Interviewer: The starting design is a nanobody against a Crp-like helix-turn-helix protein from Nocardiopsis, possibly just one domain of it.

The target is: MTVITVEEYSFFQAQELALVLPLFRLSATEYDVWNTLLGHMAHGGRVPLSRADLAQRLNIKPEVVSRATGRLRELGLIWRLNRSLWQINPQIAFKGTAAEWTEAINTTPDDVPEIPLPDYKVRPPRRTITARHRHLEPVD

The nanobody starts as: EVQLVESGGGLVQAGGSLRLSCAASGSIPRGGGVGWYRQAPGKQRVVVASILGFGMIDYSNSVKGRFTISRDNAKNTVYLQMNSLKPEDTAVYYCWLSQGKGREYWGQGTQVTVSS

Predicted starting complex, target first:
């Protein structure tokens, strides 16, 4: 017998991420890859797709997929569990039990970057900063 | 180095209500997790209610519809409103906060005892 609940057969994506996502200036290909990963999310926020699978589904070259997933990883949106499995960051979307979700939040790997959640009211101009630092550029 | 201090526990009759509070010593990070766990005598500590990531709320099945988690960001405080309490809700309740990456913090716990 199948027990159907909203939590078991859907995923949640944070509304706040949707408001911030355009600030990342993702390419069309990067958005396509991101939405493909979300659409294939399984239990635990896991996505059982290889880079080759993504390339085939999107009809793009594997190196294009590698660059797109690399960008998403730099933003902290996903990380790779193995060559055929991705983890969607549980801070932004999840499918599973309460215990599984709290565990996933707590055990985010050390090498996953913080998702950049800028406090700008207006999208900043394209990058002009040459220094590597954590300060947000002033918008006045 | 976040400190968490619970309050609001106590003895209550079955069917009664309690409200737990958890004061955090600093800002509750966006993107992490806050919540309430409980540990009944002889049992493992388990999650009861949580606010995860960017505001996503979740409850264990045993408390859905009876408990409500909330937060007041201005006061750095997390609340658990517990209604229709049952003897099986008797436990030590712990406030929990995670910044991810293995950085989690626990309060000292507050006893909730529900008598028949």
């Amino acid at each position: 017998m199948t027990v159907i609940t909203v939590e078991e057969y859907s995923f949640f994506q944070a509304q706040e991420l949707a408001l911030v996502l355009p600030l990342f200036r993702l390419s069309a290909t990067e958005y396509d890859v991101w939405n493909t990963l979300l659409g294939h999310m399984a239990h635990g926020g896991r996505v059982p797709l290889s880079r080759a699978d993504l390339a085939q589904r999107l009809n793009i070259k594997p190196e294009v997929v590698s660059r797109a997933t690399g960008r998403l990883r730099e933003l902290g949106l996903i990380w790779r569990l193995n060559r055929s499995l991705w983890q969607i960051n549980p801070q932004i979307a999840f499918k599973g039990t309460a215990a599984e979700w709290t565990e996933a939040i707590n055990t985010t790997p050390d090498d996953v970057p913080e998702i950049p959640l800028p406090d700008y009211k207006v999208r900043p101009p394209r990058r002009t900063i040459t220094a590597r630092h954590r300060h947000l550029e002033p918008v006045d | 180095e976040v400190q968490l201090v619970e309050s609001g526990g106590g003895l209550v009759q079955a069917g009664g209500s309690l409200r737990l509070s958890c004061a955090a010593s600093g800002s509750i990070p966006r993107g992490g997790g806050v919540g309430w766990y409980r540990q009944a005598p002889g049992k493992q500590r388990v999650v009861v209610a949580s606010i995860l990531g960017f505001g996503m709320i979740d409850y264990s099945n045993s408390v859905k519809g009876r408990f409500t988690i909330s937060r007041d960001n201005a006061k750095n405080t997390v609340y658990l409103q517990m209604n229709s309490l049952k003897p099986e809700d008797t436990a030590v309740y712990y406030c929990w906060l995670s910044q991810g990456k293995g950085r989690e913090y626990w309060g000292q716990g507050t006893q909730v005892t529900v008598s028949s």

Numbering runs sequentially along each chain, without an antibody scheme. How does it sit?

Designer: All structures and binding outcomes here come from computation, not experiment. The binder's CDR2 covers a largely hydrophobic patch including target F12, I92 and W101. CDR1 reaches target E16, Q91 and L117, CDR3 hydrogen-bonds around target N106, and framework Y37 and V47 meet the helix carrying target A98 and T102.

Interviewer: Each trial is compared with the parent sequence, the best design so far. What about binder swaps P29->S and L52->S?

Designer: P29 has no lasting contact, while L52 rests on target W101, T102 and I105. The pair is predicted to boost binding and is kept. S52 hydrogen-bonds to the backbone of target Q91, and binder G32 and G53 also bond to that residue. S29 makes no lasting contact either, so the likelier explanation is that a small polar residue at 52 lets the loops settle around Q91.

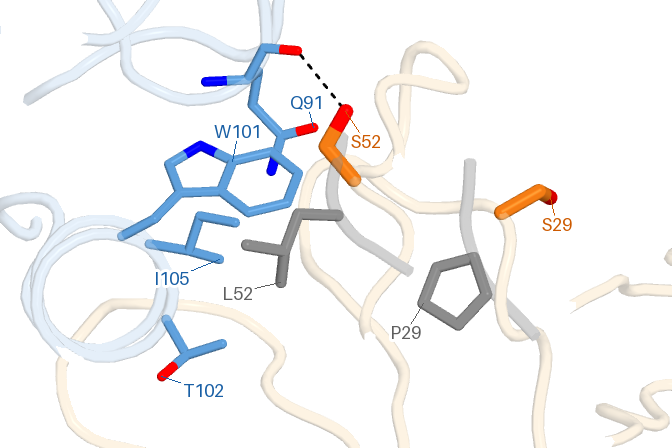
Swaps L52->S and P29->S with target Q91, W101, T102 and I105, showing old side chains in gray, new ones in orange and target residues in blue. Dashes in these pictures mark polar contacts in a single prediction; the text counts only contacts that most of the models share.

Interviewer: Next, G33->L, G102->L and R103->L?

Designer: G33 grazes target I105. G102 pairs backbones with target N106, which R103 only brushes. Three leucines are predicted to diminish binding sharply, leaving no reliable pose. Crowding is possible, but no single swap can be blamed.

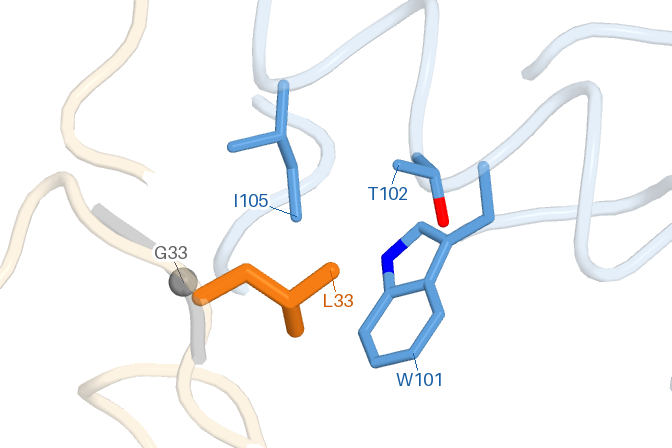
G33->L with target W101, T102 and I105.

Interviewer: And F54->L, I57->V and D58->F?

Designer: F54 lies against target E16, L17, Q91, I92, I115 and L117. I57 skims target W101, and D58 meets A98 and W101. Predicted binding is essentially unchanged, so the parent sequence stays. L54 keeps only target Q91 and L117, while F58 adds F12 and F94. The loss and gain may cancel.

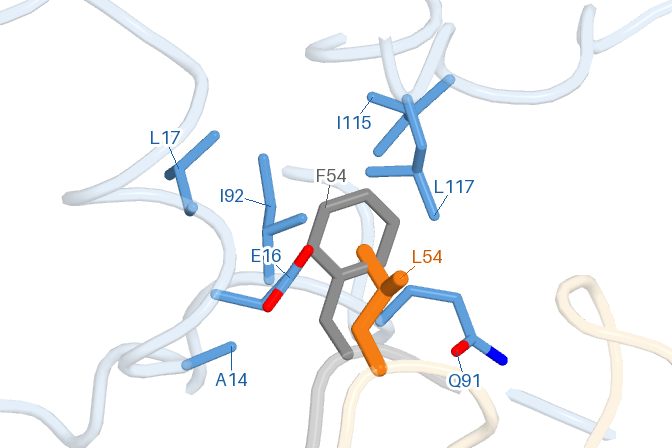
F54->L with target E16, I92, I115 and L117.

Interviewer: What happens with G53->S, W96->F and G100->N?

Designer: G53 bonds through its backbone to target Q91, W96 leans on target T102, and G100 lightly touches target I105, N106 and T108. This set is predicted to diminish binding greatly. No trustworthy pose emerges, so contacts cannot say why.

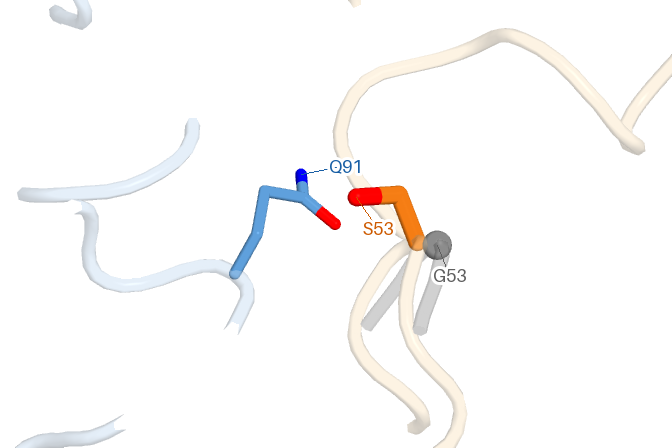
G53->S near target Q91, with the variant laid onto the earlier pose.

Interviewer: Suppose F54->L comes with I57->T and K101->R.

Designer: F54 and I57 start as before, and K101 pairs its backbone with target N106 and T108 while touching D110. The combination is predicted to diminish binding. R101 gains a salt bridge to target E114 but loses that pairing, and L54 moves toward target F12 and F94. The new contacts apparently don't replace the old.

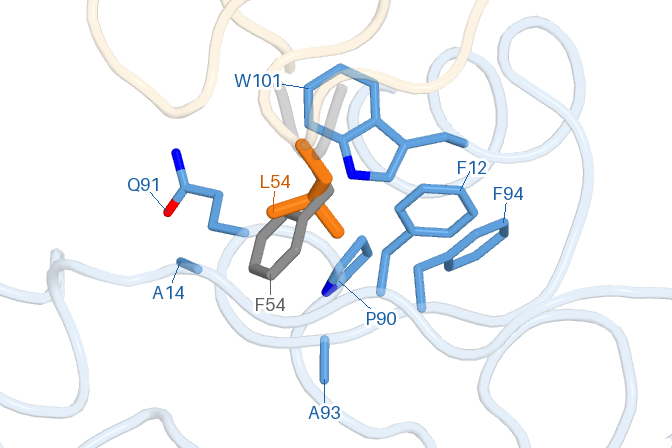
F54->L with target F12, A93, F94 and W101, with the old binder laid onto the new pose.

Interviewer: How about F54->I with R103->E?

Designer: F54 occupies its patch by target I92 and L117, and R103 hardly reaches target N106. Together the swaps are predicted to diminish binding severely, with no dependable pose. Either the branched side chain or the charge reversal could be responsible.

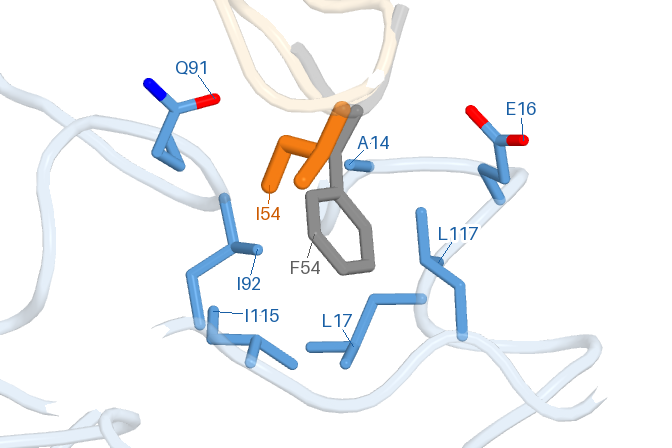
F54->I near target I92, I115 and L117, with the variant laid onto the earlier pose.

Interviewer: Then G53->S, D58->L and G102->N?

Designer: The glycines make backbone bonds to target Q91 and N106 respectively, and D58 sits against target A98 and W101. This trial is predicted to boost binding and becomes the parent sequence. Both bonds survive, L58 adds target F12, and N102 touches target T107. Binder R30 now engages target E114 and I115. Leucine plausibly suits that greasy surface better than a carboxylate. Since S53 is tolerated here, its earlier partners, F96 and N100, look more suspect.

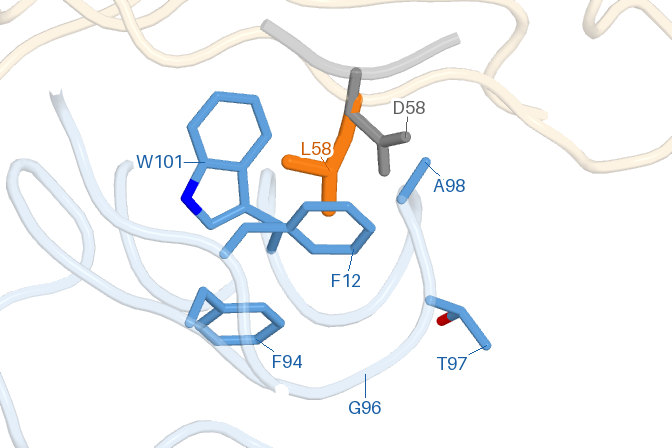
D58->L with target F12, F94, A98 and W101.

Interviewer: What do F54->E and G100->M do?

Designer: F54 still covers target I92, I115 and L117, beside E16, and G100 skirts target I105, N106 and T108. A steep drop is predicted: they diminish binding and leave no credible pose. A negative charge amid hydrophobic residues and near E16 is probably costly, though position 100 may also need glycine.

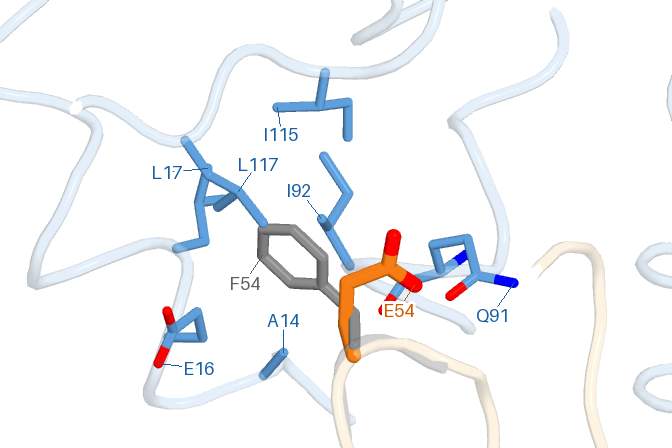
F54->E near target E16, I92, I115 and L117, with the variant laid onto the earlier pose.

Interviewer: Consider R30->L, S53->Q and E104->F.

Designer: R30 forms a salt bridge with target E114 and bonds to the I115 backbone. S53 bonds to target Q91, and E104 rests on target N106. These swaps are predicted to diminish binding heavily. L30 loses steady contact, Q53 trades Q91 for target L117, and F104 stays on N106. Binder Y37 also loses its bond to target T102. The missing polar links probably add up.

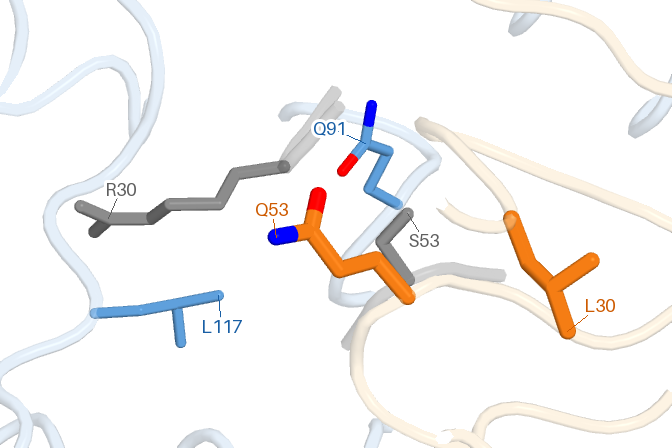
R30->L and S53->Q with target Q91 and L117, with the old binder laid onto the new pose.

Interviewer: And R30->G, G32->Y and E104->Y?

Designer: R30 and E104 start with those same contacts, and G32's backbone bonds to target Q91. The trio is predicted to diminish binding by a wide margin. G30 has no steady partner, and Y104 remains on target N106. Y32 lies against target Q91, I105 and T108, but binder positions 31, 32 and 53 lose their backbone bonds to Q91. The added packing seems poor compensation.

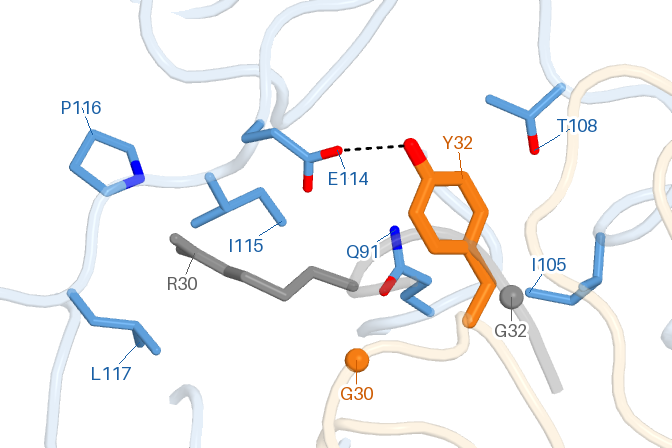
G32->Y and R30->G with target Q91, I105, T108 and E114.

Interviewer: What of G33->S and S98->L?

Designer: G33 is just within reach of target I105, and S98 hydrogen-bonds to target N106. The pair is predicted to diminish binding. S33 bonds to target Q91, but L98 cannot keep the N106 bond, and the pose shifts, parting binder R30 from target E114. Added bulk may be displacing the loops.

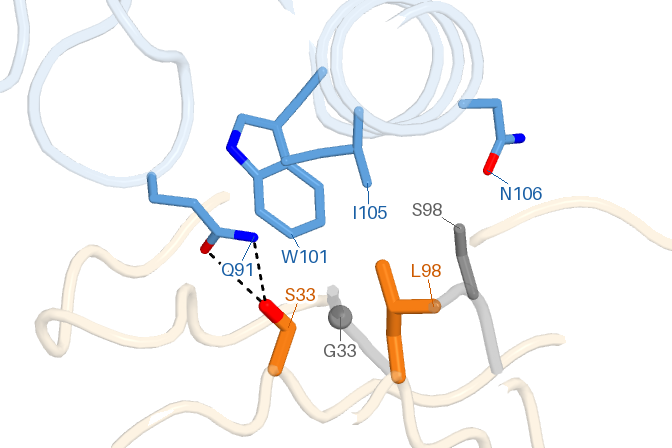
S98->L and G33->S with target Q91, W101, I105 and N106.

Interviewer: Take S52->L, L58->D and S98->G.

Designer: S52 touches target Q91 and W101, L58 covers target F12, A98 and W101, and S98 bonds to target N106. The changes are predicted to diminish binding drastically, without a convincing pose. Two of them reverse earlier swaps, which fits those swaps being useful but isolates neither.

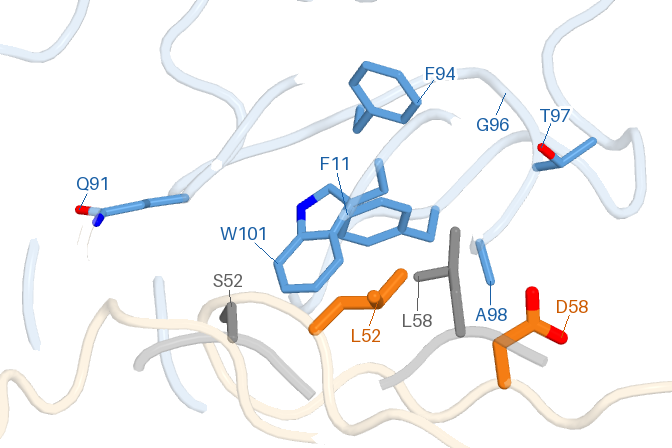
L58->D and S52->L with target Q91, F94, A98 and W101.

Interviewer: How do G32->N, I51->V and R103->E fare?

Designer: G32 bonds to target Q91, while I51 and R103 only graze target W101 and N106 respectively. Predicted binding stays about level, and nothing is carried forward. N32 rests against Q91, binder S53 gains a bond to it, and V51 and E103 remain peripheral. Binder R30 lets go of target E114, so that salt bridge seems dispensable here. Tolerance of E103 also points toward I54 in their earlier pairing.

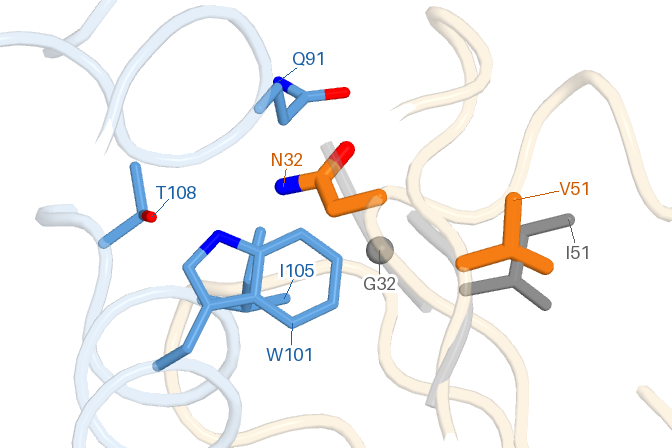
G32->N and I51->V with target Q91, W101, I105 and T108.

Interviewer: What about W96->Q and S98->Y?

Designer: W96 lies on target T102, and S98 bonds to target N106. These are predicted to diminish binding substantially. Q96 makes no lasting contact, while Y98 spreads over target T102, I105 and N106 without the hydrogen bond. Apparently a ring at 98 cannot replace the original arrangement.

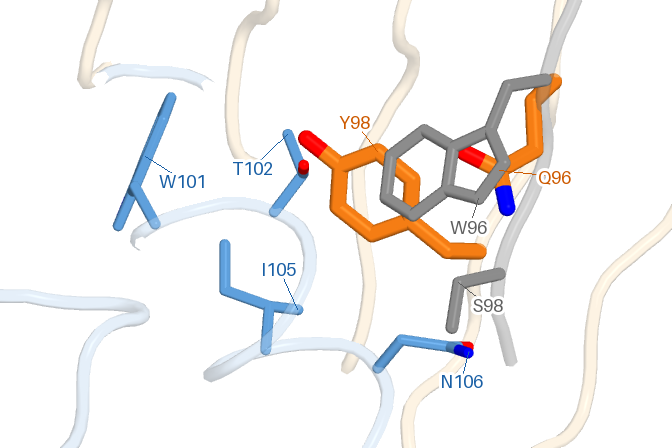
S98->Y and W96->Q with target W101, T102, I105 and N106.

Interviewer: Now G32->R, F54->V and S98->G?

Designer: G32 bonds to target Q91, F54 covers the patch around target I92, and S98 bonds to target N106. Little change in binding is predicted, so the parent sequence stands. R32 bonds to Q91 and the target V112 backbone, perhaps offsetting V54's smaller footprint and G98's lost bond. So neither F54 nor S98 looks indispensable, and branching alone cannot explain the I54 result.

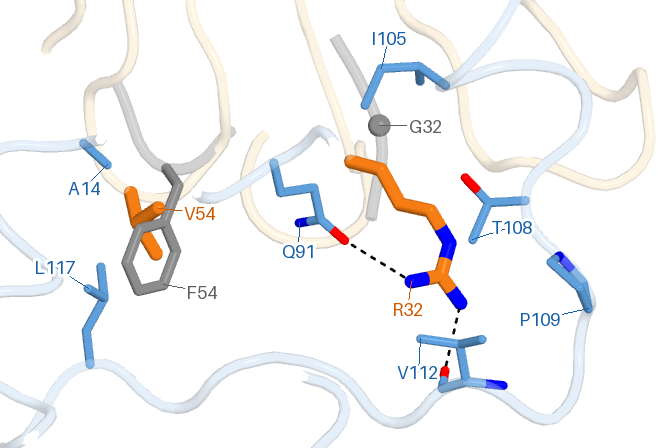
F54->V and G32->R with target A14, Q91, V112 and L117.

Interviewer: And Y59->L with E104->G?

Designer: Y59 scarcely meets target A98, and E104 sits on target N106. The two are predicted to diminish binding. L59 remains marginal, G104 nearly loses N106, and binder F54 drops its backbone bond to target Q91. These modest changes don't clearly explain the result.

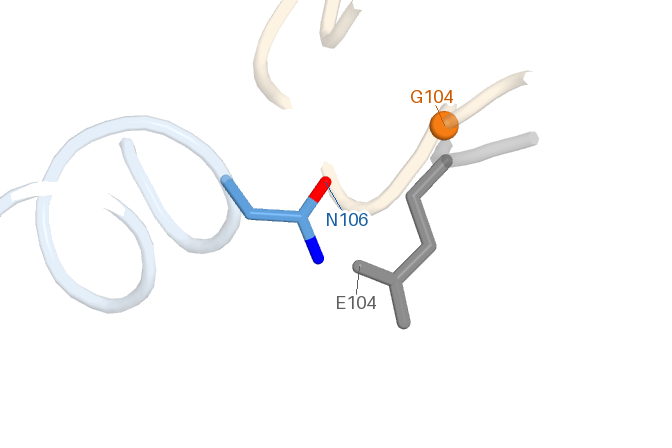
E104->G with target N106.

Interviewer: What follows from G31->N, G32->S and G55->H?

Designer: G31 and G32 bond through their backbones to target Q91, and G55 has no steady contact. The set is predicted to boost binding and is kept. Both Q91 bonds persist, N31 adds a bond to the target V112 backbone, and H55 bonds to target E16. Binder S29 and R30 gain hydrogen bonds to target E114. The benefit probably comes from extending the polar network while preserving its center.

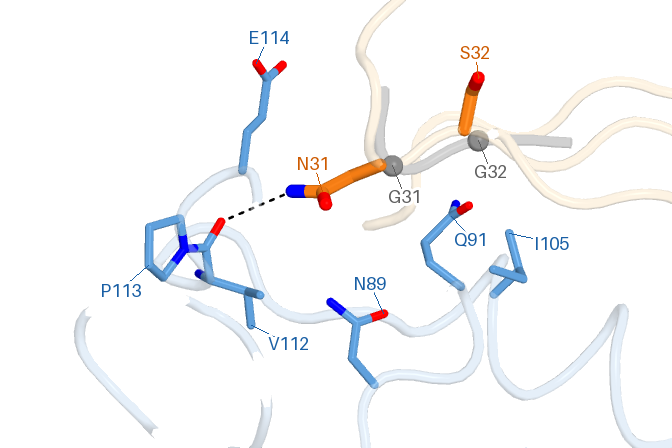
G31->N and G32->S with target Q91, V112, P113 and E114.

Interviewer: Which design comes out best overall?

Designer: That last one, carrying P29->S, G31->N, G32->S, L52->S, G53->S, G55->H, D58->L and G102->N. Its modelled interface is confident, and together the swaps are predicted to boost binding greatly over the start.

Its sequence is: EVQLVESGGGLVQAGGSLRLSCAASGSISRNSGVGWYRQAPGKQRVVVASISSFHMILYSNSVKGRFTISRDNAKNTVYLQMNSLKPEDTAVYYCWLSQGKNREYWGQGTQVTVSS

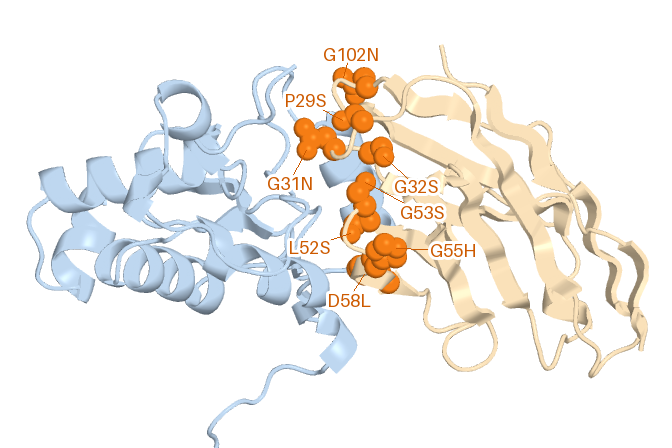
The final complex, with the target in pale blue, the binder in pale orange and side chains differing from the start as orange spheres.

Interviewer: So what does this target want from a binder?

Designer: The predictions favor small polar residues at binder 31, 32, 52 and 53, gathered around target Q91. They favor hydrophobic side chains at 54, 56 and 58, covering target F12, I92, W101 and L117. At the acidic edge, R30 and H55 suit target E114 and E16. Along the target helix, they favor keeping binder Y37 and W96 on T102, a small residue at 98, and the CDR3 backbone pairing with N106.

They argue against negative charge at 54 or 58 and bulk at 98. Every trial replacing binder R30, G33, W96, G100 or E104 is predicted to diminish binding, so those residues are best left alone. Because swaps always come in groups, each single-position preference remains an inference.